Interviewer: What is the target, and where does the binder sit?

Designer: It is a bacterial FCP1 homology domain-containing protein, possibly just one domain of it. The site combines an acidic patch with exposed aromatic side chains. All structures and binding effects here are computed, not measured in a laboratory.

Interviewer: The target sequence is: MDQVNKKLLILDLDETLIHATEQPLSYRYDFRVGHYYVYKRPEVDRFLNFCAEYLKVAVWTASSEAYADSVVGQLVGQKLSLEFIWARGRCVTKFDSENYQYLFLKDLKKVKKKGFSLESVIVVDDSPEKLSRNYGNLVRISPFEGDQSDAELIHLMPYLKSLIPHTDVRKIEKRGWRRRLTQPPFNH

The starting minibinder, our first incumbent, has 67 residues: VRREPVFEDPEDREIYRVMLEALRAARAAYAANPTEATARAVRINEKRLARITRELDPFPPYREVPE

Predicted structure:
């Protein structure tokens, strides 16, 4: 593989790679962080190995640094070297008056300031509103809430691979990616 | 007697308070008019409060408060 610069993949944690609950679900948790029972999304280990092979990888969560460090330590361990682990302190706090909620936005200007070209940045997150300043970089994943039959990461791997050869990922329509992967290919 | 998380940062306390108010309003609306729409609003706000609580502090101390 001829790699001058790998694209950067920024991964969310909660509802993207894991699900954390205060009460155990109907099946055995994978690990604990404080009083939370943590469940790994199906195939997350295979997914992380795929990411390590094809991409530069980082984590950005709206959760605290302590929580993020604990989850990453248990989930990633030494499987891959992360470009960064960012937490709530790197997010922008915004009040959404339409839905009467606070949001912690992931503004990719901060990623650009760290030296990454945004045309080569992919962000996977279940909450599209968190990427409202950079929708063009978002690959939205359905939220994982403990369904053991979840297959989203298996389908995400070939989709991410299809983005790699593009010069500017922001020019690729990514909405509905999951539905398009389950349809027969067009001959046109 | 119910338990509430305690946040040291005044901004975090305000964020939590606002999100808790939204949940309380959704619960009151459901109690006044039980429909699928008002039930869904309760579930949405419960998930939002749980998520924001983890994001603010996953290991907050708790205090007991009157019902």
């Amino acid at each position: 593989m001829d790699q001058v610069n790998k694209k950067l993949l920024i991964l969310d944690l909660d509802e993207t790679l894991i699900h954390a609950t205060e009460q155990p679900l109907s099946y055995r948790y994978d690990f604990r962080v404080g009083h939370y029972y943590v469940y790994k999304r199906p195939e997350v280990d295979r997914f992380l190995n795929f990411c390590a092979e094809y991409l530069k990888v980082a984590v950005w969560t709206a959760s605290s640094e302590a929580y993020a460090d604990s989850v990453v330590g248990q989930l990633v361990g030494q499987k891959l070297s992360l470009e960064f682990i960012w937490a709530r302190g790197r997010c922008v706090t915004k009040f959404d008056s339409e839905n009467y909620q606070y949001l912690f936005l992931k503004d990719l200007k901060k990623v650009k300031k760290k030296g990454f070209s945004l045309e080569s940045v992919i962000v996977v997150d279940d909450s599209p509103e968190k990427l409202s300043r950079n929708y063009g970089n978002l690959v939205r994943i359905s939220p994982f809430e403990g369904d053991q039959s979840d297959a989203e990461l298996i389908h995400l791997m070939p989709y991410l691979k299809s983005l790699i050869p593009h010069t500017d990922v922001r020019k690729i329509e990514k909405r509905g990616w999951r539905r398009r992967l389950t349809q027969p290919p067009f001959n046109h | 007697v119910r338990r509430e998380p305690v946040f040291e940062d005044p901004e975090d306390r305000e964020i939590y308070r606002v999100m808790l108010e939204a949940l309380r309003a959704a619960r009151a609306a459901y109690a006044a008019n039980p429909t699928e729409a008002t039930a869904r609003a309760v579930r949405i706000n419960e998930k939002r409060l749980a998520r924001i609580t983890r994001e603010l502090d996953p290991f907050p101390p708790y205090r007991e408060v009157p019902e």

The first design makes R48S and I52P in binder helix 2. What do they replace?

Designer: R48 hydrogen-bonds to target N99 and Q101, and I52 rests against target F104. Predicted affinity falls sharply. No reliable pose emerges, plausibly because proline disrupts the helix and serine lacks arginine's reach.

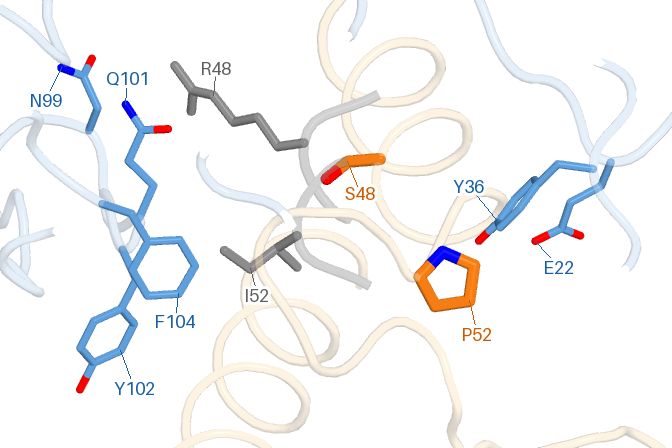
R48S and I52P are overlaid on the earlier pose near target N99, Q101 and F104, with old side chains gray, new ones orange and target residues blue. The close-ups each come from a single predicted structure, whose polar contacts are dashed; the text goes by what most predictions agree on, which may be fewer bonds.

Interviewer: What about R48K with R51Q?

Designer: R48 makes those hydrogen bonds, while R51 forms salt bridges with target E15 and D126. This design ranks lower. K48 only grazes target N99 and Q101, as Q51 does E15 and K130, suggesting that neither reproduces arginine's polar network.

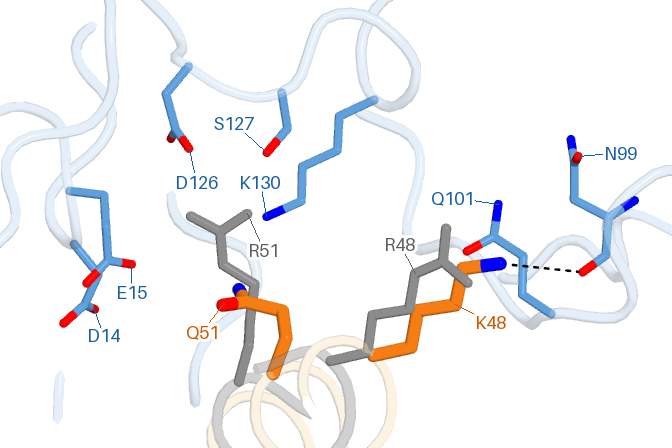
R48K and R51Q appear with target E15, N99, Q101 and D126.

Interviewer: And E55N with L56Y?

Designer: Both original residues touch target F104 and make backbone hydrogen bonds to R88, and E55 pairs with target K130. Predicted affinity is much lower. The binder's placement becomes uncertain, perhaps through lost charge pairing or added bulk.

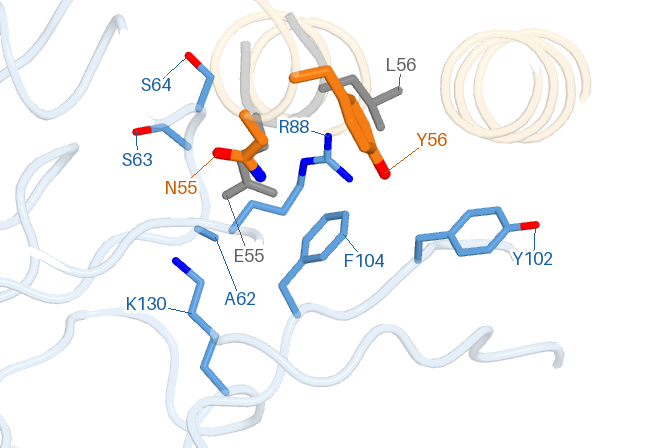
E55N and L56Y are shown beside target R88, F104 and K130.

Interviewer: How do E21I and P58W fare?

Designer: E21, in helix 1, brushes target Y100, and loop residue P58 lies against target Y36 and Y67. Predicted affinity is essentially unchanged, so the incumbent stays. I21 packs against Y100, and W58 adds contact with target A20 and hydrogen bonds to Y36 and S63. Losses elsewhere, including binder K47's salt bridge to target E145, may cancel those gains.

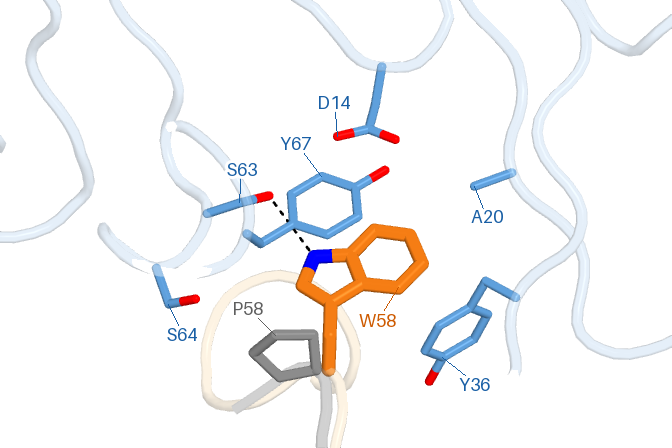
P58W is shown among target A20, Y36, S63 and Y67.

Interviewer: What happens with V18F, E21R, R48K and L56M?

Designer: V18 touches target Y100 and Y102, E21 skims Y100, R48 bonds to target N99 and Q101, and L56 meets target R88 and F104. The design ranks far lower. Without a dependable pose, the cause cannot be assigned to any one edit.

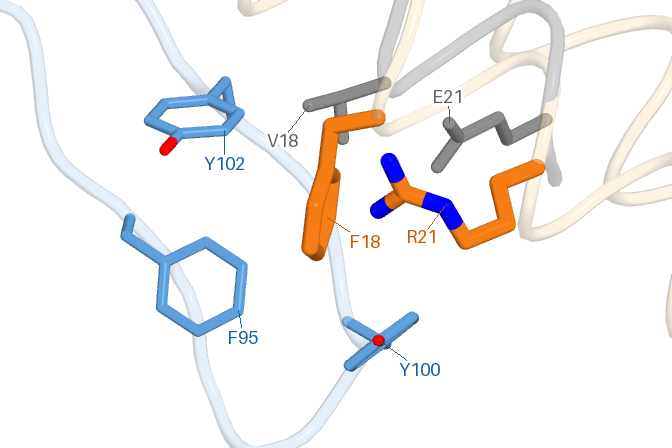
V18F and E21R appear near target F95, Y100 and Y102.

Interviewer: And R51D with E55W?

Designer: R51 pairs with target E15 and D126, and E55 with target K130. Predicted affinity falls steeply, and no trustworthy arrangement remains. Aspartate probably repels the acidic patch, while tryptophan cannot form a salt bridge.

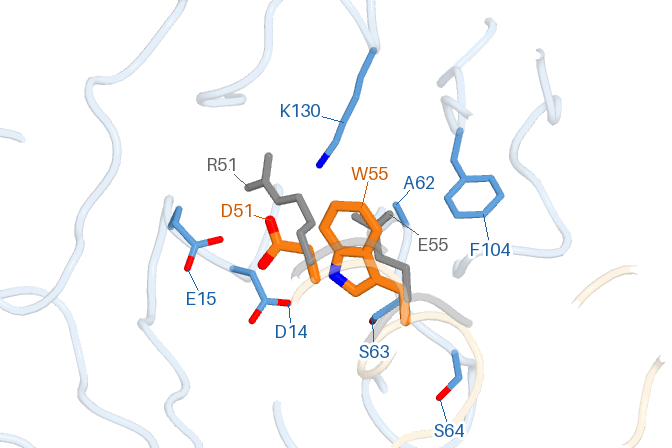
R51D and E55W are drawn with target E15, F104 and K130.

Interviewer: What about I15L, E21L, R51N and F59V?

Designer: I15 contacts target Y102 and F104, E21 grazes target Y100, R51 engages the acidic patch, and F59 covers target V33 and G34. Predicted affinity is far lower. The pose is unresolved, though losing both a positive charge and an aromatic ring could contribute.

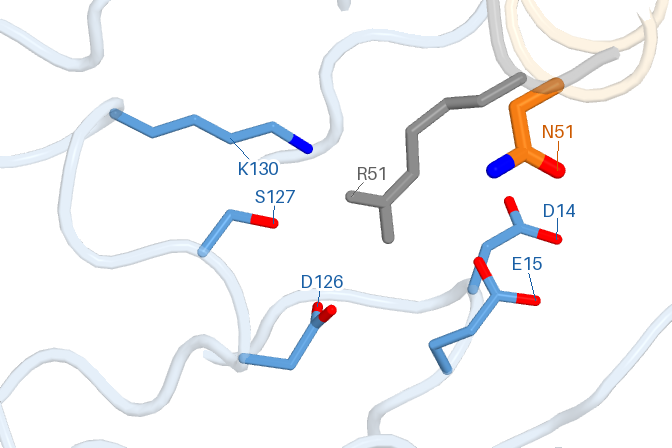
R51N is shown near target E15, D126 and S127.

Interviewer: How does I52W with P58Y compare?

Designer: I52 leans on target F104, and P58 on target Y36 and Y67. It ranks much lower, with no reliable placement. Since position 58 accepts tryptophan in another design, crowding at 52 seems the likelier cause.

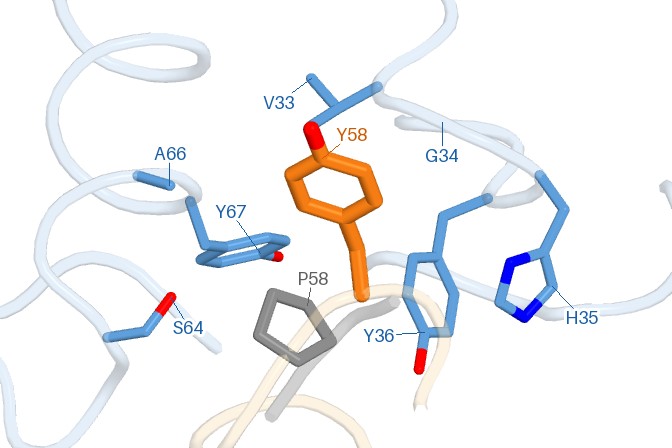
P58Y appears beside target Y36 and Y67.

Interviewer: And R51A with I52T?

Designer: These replace the arginine at the acidic patch and the isoleucine against target F104. There is a large fall in predicted affinity. The new contacts are uncertain, but removing charge and hydrophobic surface together may leave helix 2 poorly anchored.

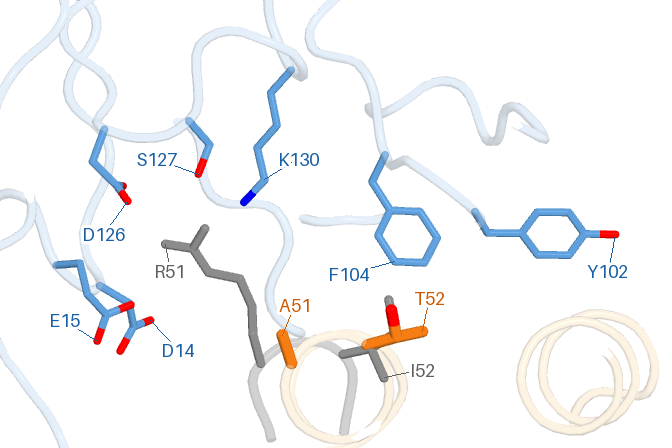
R51A and I52T are shown with target E15, F104 and D126.

Interviewer: What do L20Y and P58A do?

Designer: L20, in helix 1, has no stable target contact, and P58 sits against target Y36 and Y67. Predicted affinity rises, making this the incumbent. Y20 stays off the interface, while A58 keeps Y67 and makes a backbone hydrogen bond to Y36. Binder M19 gains target Y102 and binder F59 gains Y67, although binder R51 loses its bridge to target E15. The loop may settle better with alanine, but Y20 could also contribute.

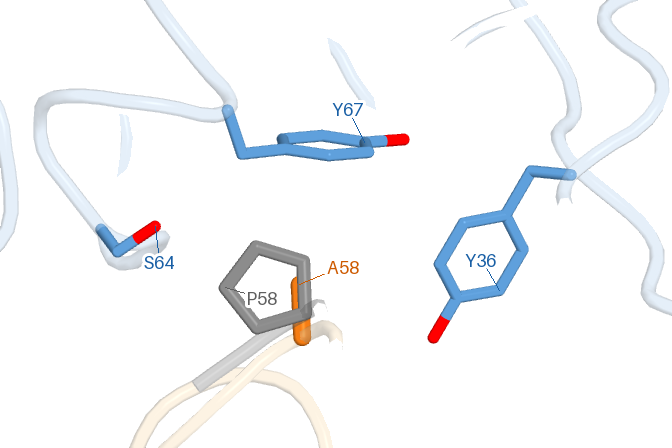
P58A is drawn beside target Y36, S64 and Y67.

Interviewer: From that incumbent, what about A25G and A58P?

Designer: A25 makes no lasting target contact, and A58 meets target Y36 and Y67. The design ranks lower. G25 remains out of contact, and P58 keeps both partners and the hydrogen bond, so contacts do not explain it. Glycine may destabilize helix 1, or proline may restrict the loop.

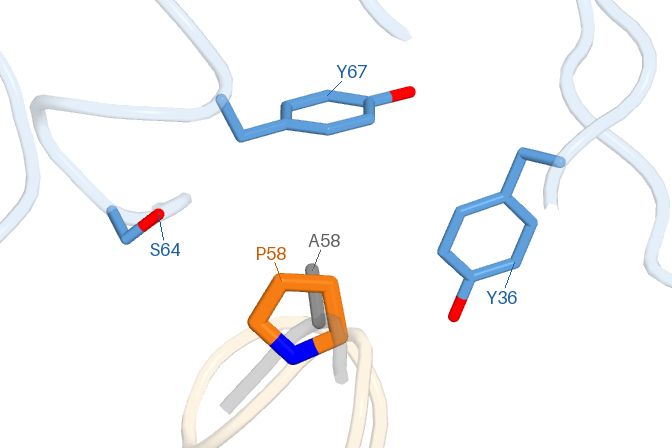
A58P is shown with target Y36, S64 and Y67.

Interviewer: And A22F with R51K?

Designer: A22 touches target Y100, while R51 has no persistent partner in this incumbent's model. Predicted affinity is lower. F22 adds target F95, but binder V18 loses Y100. K51 hydrogen-bonds to target S127 near the positive K130. Displaced packing or charge repulsion might outweigh the gains.

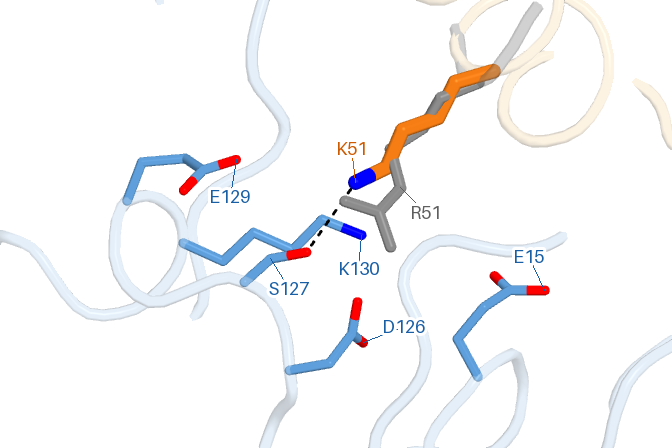
R51K appears near target D126, S127 and K130.

Interviewer: What comes of M19R, R51M, A58M and F59I?

Designer: M19 contacts target Q101 and Y102, and R51 still lacks a steady partner. A58 and F59 share target Y36 and Y67, with F59 also reaching target V33 and H35. Predicted affinity falls greatly. No convincing pose forms, possibly because packing is disturbed in both helix 1 and the loop.

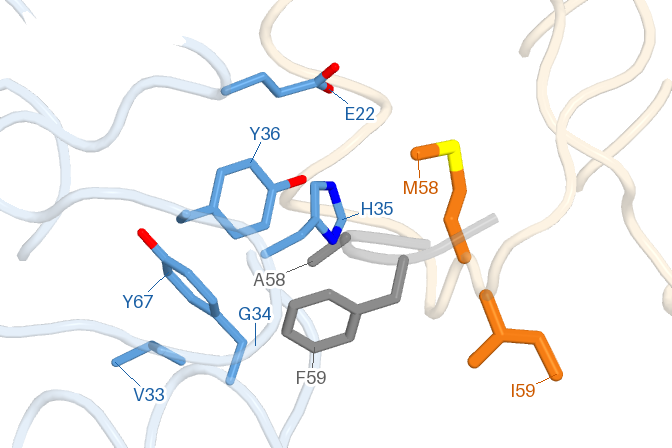
A58M and F59I are drawn among target V33, H35, Y36 and Y67.

Interviewer: And D12N, I15L, A22G and R51Y?

Designer: D12 forms a salt bridge with target R88, I15 touches target Y102 and F104, A22 meets target Y100, and R51 has no settled contact. This ranks far lower, and its placement is unreliable. Lost charge pairing and a less stable helix are possible causes.

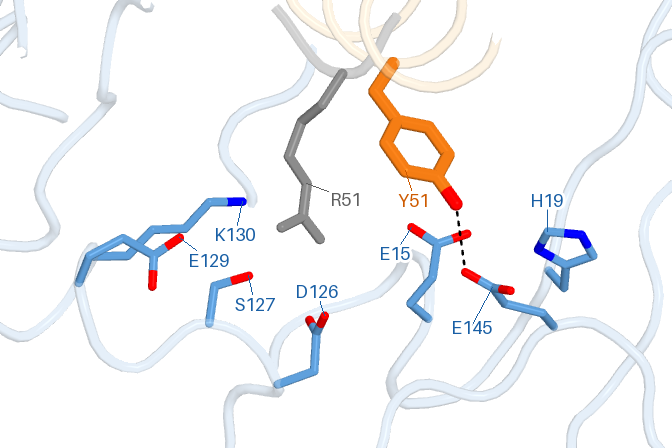
R51Y is shown near target E15, D126 and K130.

Interviewer: How about E14K, R17Q, A41R and A50K?

Designer: None of these helical positions contacts the target consistently. Predicted affinity is higher, and all four edits enter the incumbent. The new side chains make no steady contacts either, so the reason is unclear. Their greater net positive charge might suit the acidic site from a distance.

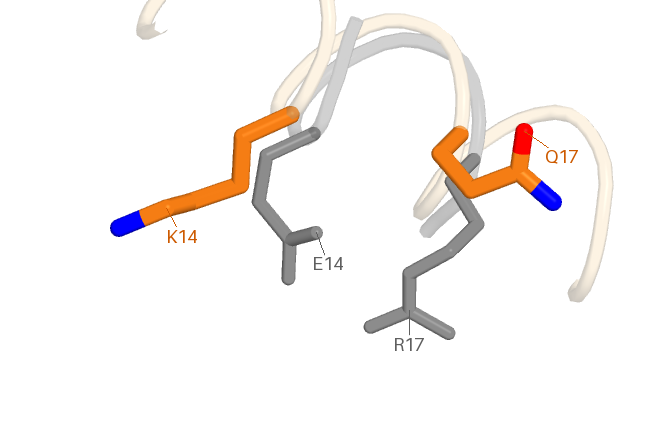
E14K and R17Q are shown with no target residue close enough to draw.

Interviewer: What about I15Y with R48S?

Designer: I15 lies against target Y102 and F104, and R48 bonds to target N99 and Q101. Predicted affinity falls. Y15 adds target T93, while S48 keeps Q101 and binder R41 takes over N99. However, binder V18 loses target Y100, and binder L56 and A58 lose backbone hydrogen bonds to target R88 and Y36, suggesting an unfavorable shift across the interface.

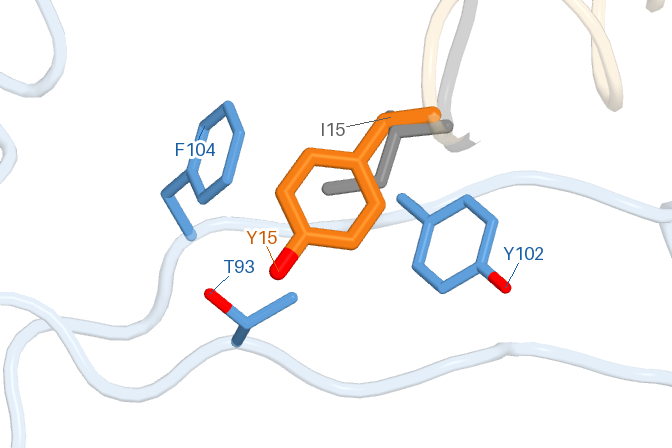
I15Y appears beside target T93, Y102 and F104.

Interviewer: And F7L with P60A?

Designer: Both are loop residues without stable target contacts. The design ranks higher and becomes the incumbent. L7 stays off the interface, while A60 makes a backbone hydrogen bond to target H35. Binder R54 gains packing against target D14 and Y67, though some contacts disappear, including binder L56's with target F104. Replacing proline frees a backbone NH and may let the loop fit better, but neither edit is isolated.

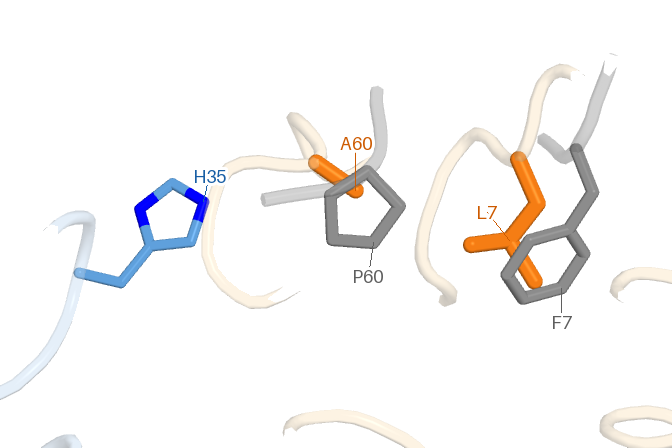
P60A and F7L are shown with target H35.

Interviewer: Which design is best overall?

Designer: This incumbent, carrying F7L, E14K, R17Q, L20Y, A41R, A50K, P58A and P60A. Its predicted affinity is far higher than the starting design's, and its interface is modelled with confidence.

Its sequence is: VRREPVLEDPEDRKIYQVMYEALRAARAAYAANPTEATARRVRINEKRLKRITRELDAFAPYREVPE

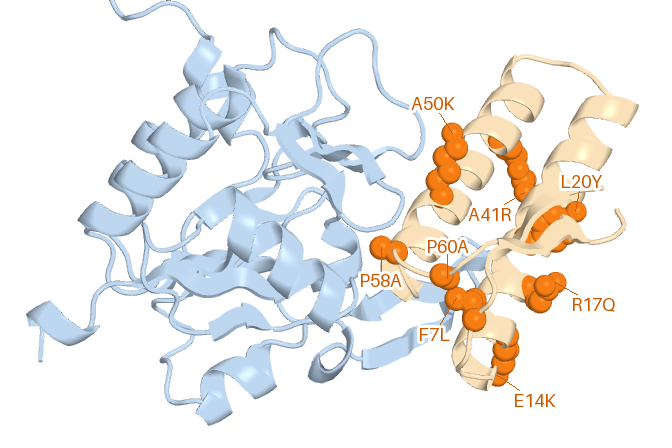
The final complex shows the target in pale blue and the binder in pale orange, with side chains changed from the start as orange spheres.

Interviewer: What does this target want from a binder?

Designer: In helix 2, the predictions favor keeping arginines at 51 and 54 against target D14, E15 and D126, and at 48 for hydrogen bonds to target N99 and Q101. Binder K47 and E55 supply opposite charges for target E145 and K130, while I52 offers a medium-sized hydrophobic side chain to target F104. In helix 1, they favor keeping acidic D12 opposite target R88, and hydrophobic I15, V18 and M19 along target Q101, Y102 and F104.

In the binder's loop, they favor aromatic F59 against target V33 and Y67, flanked by alanines, with binder Y62 meeting target E22 and H35. Extra positive charge outside the interface may help. They argue against replacing the interface arginines, putting proline or glycine in the helices, or adding bulk merely to gain contacts. Because every design combines edits, these preferences for individual positions remain inferences.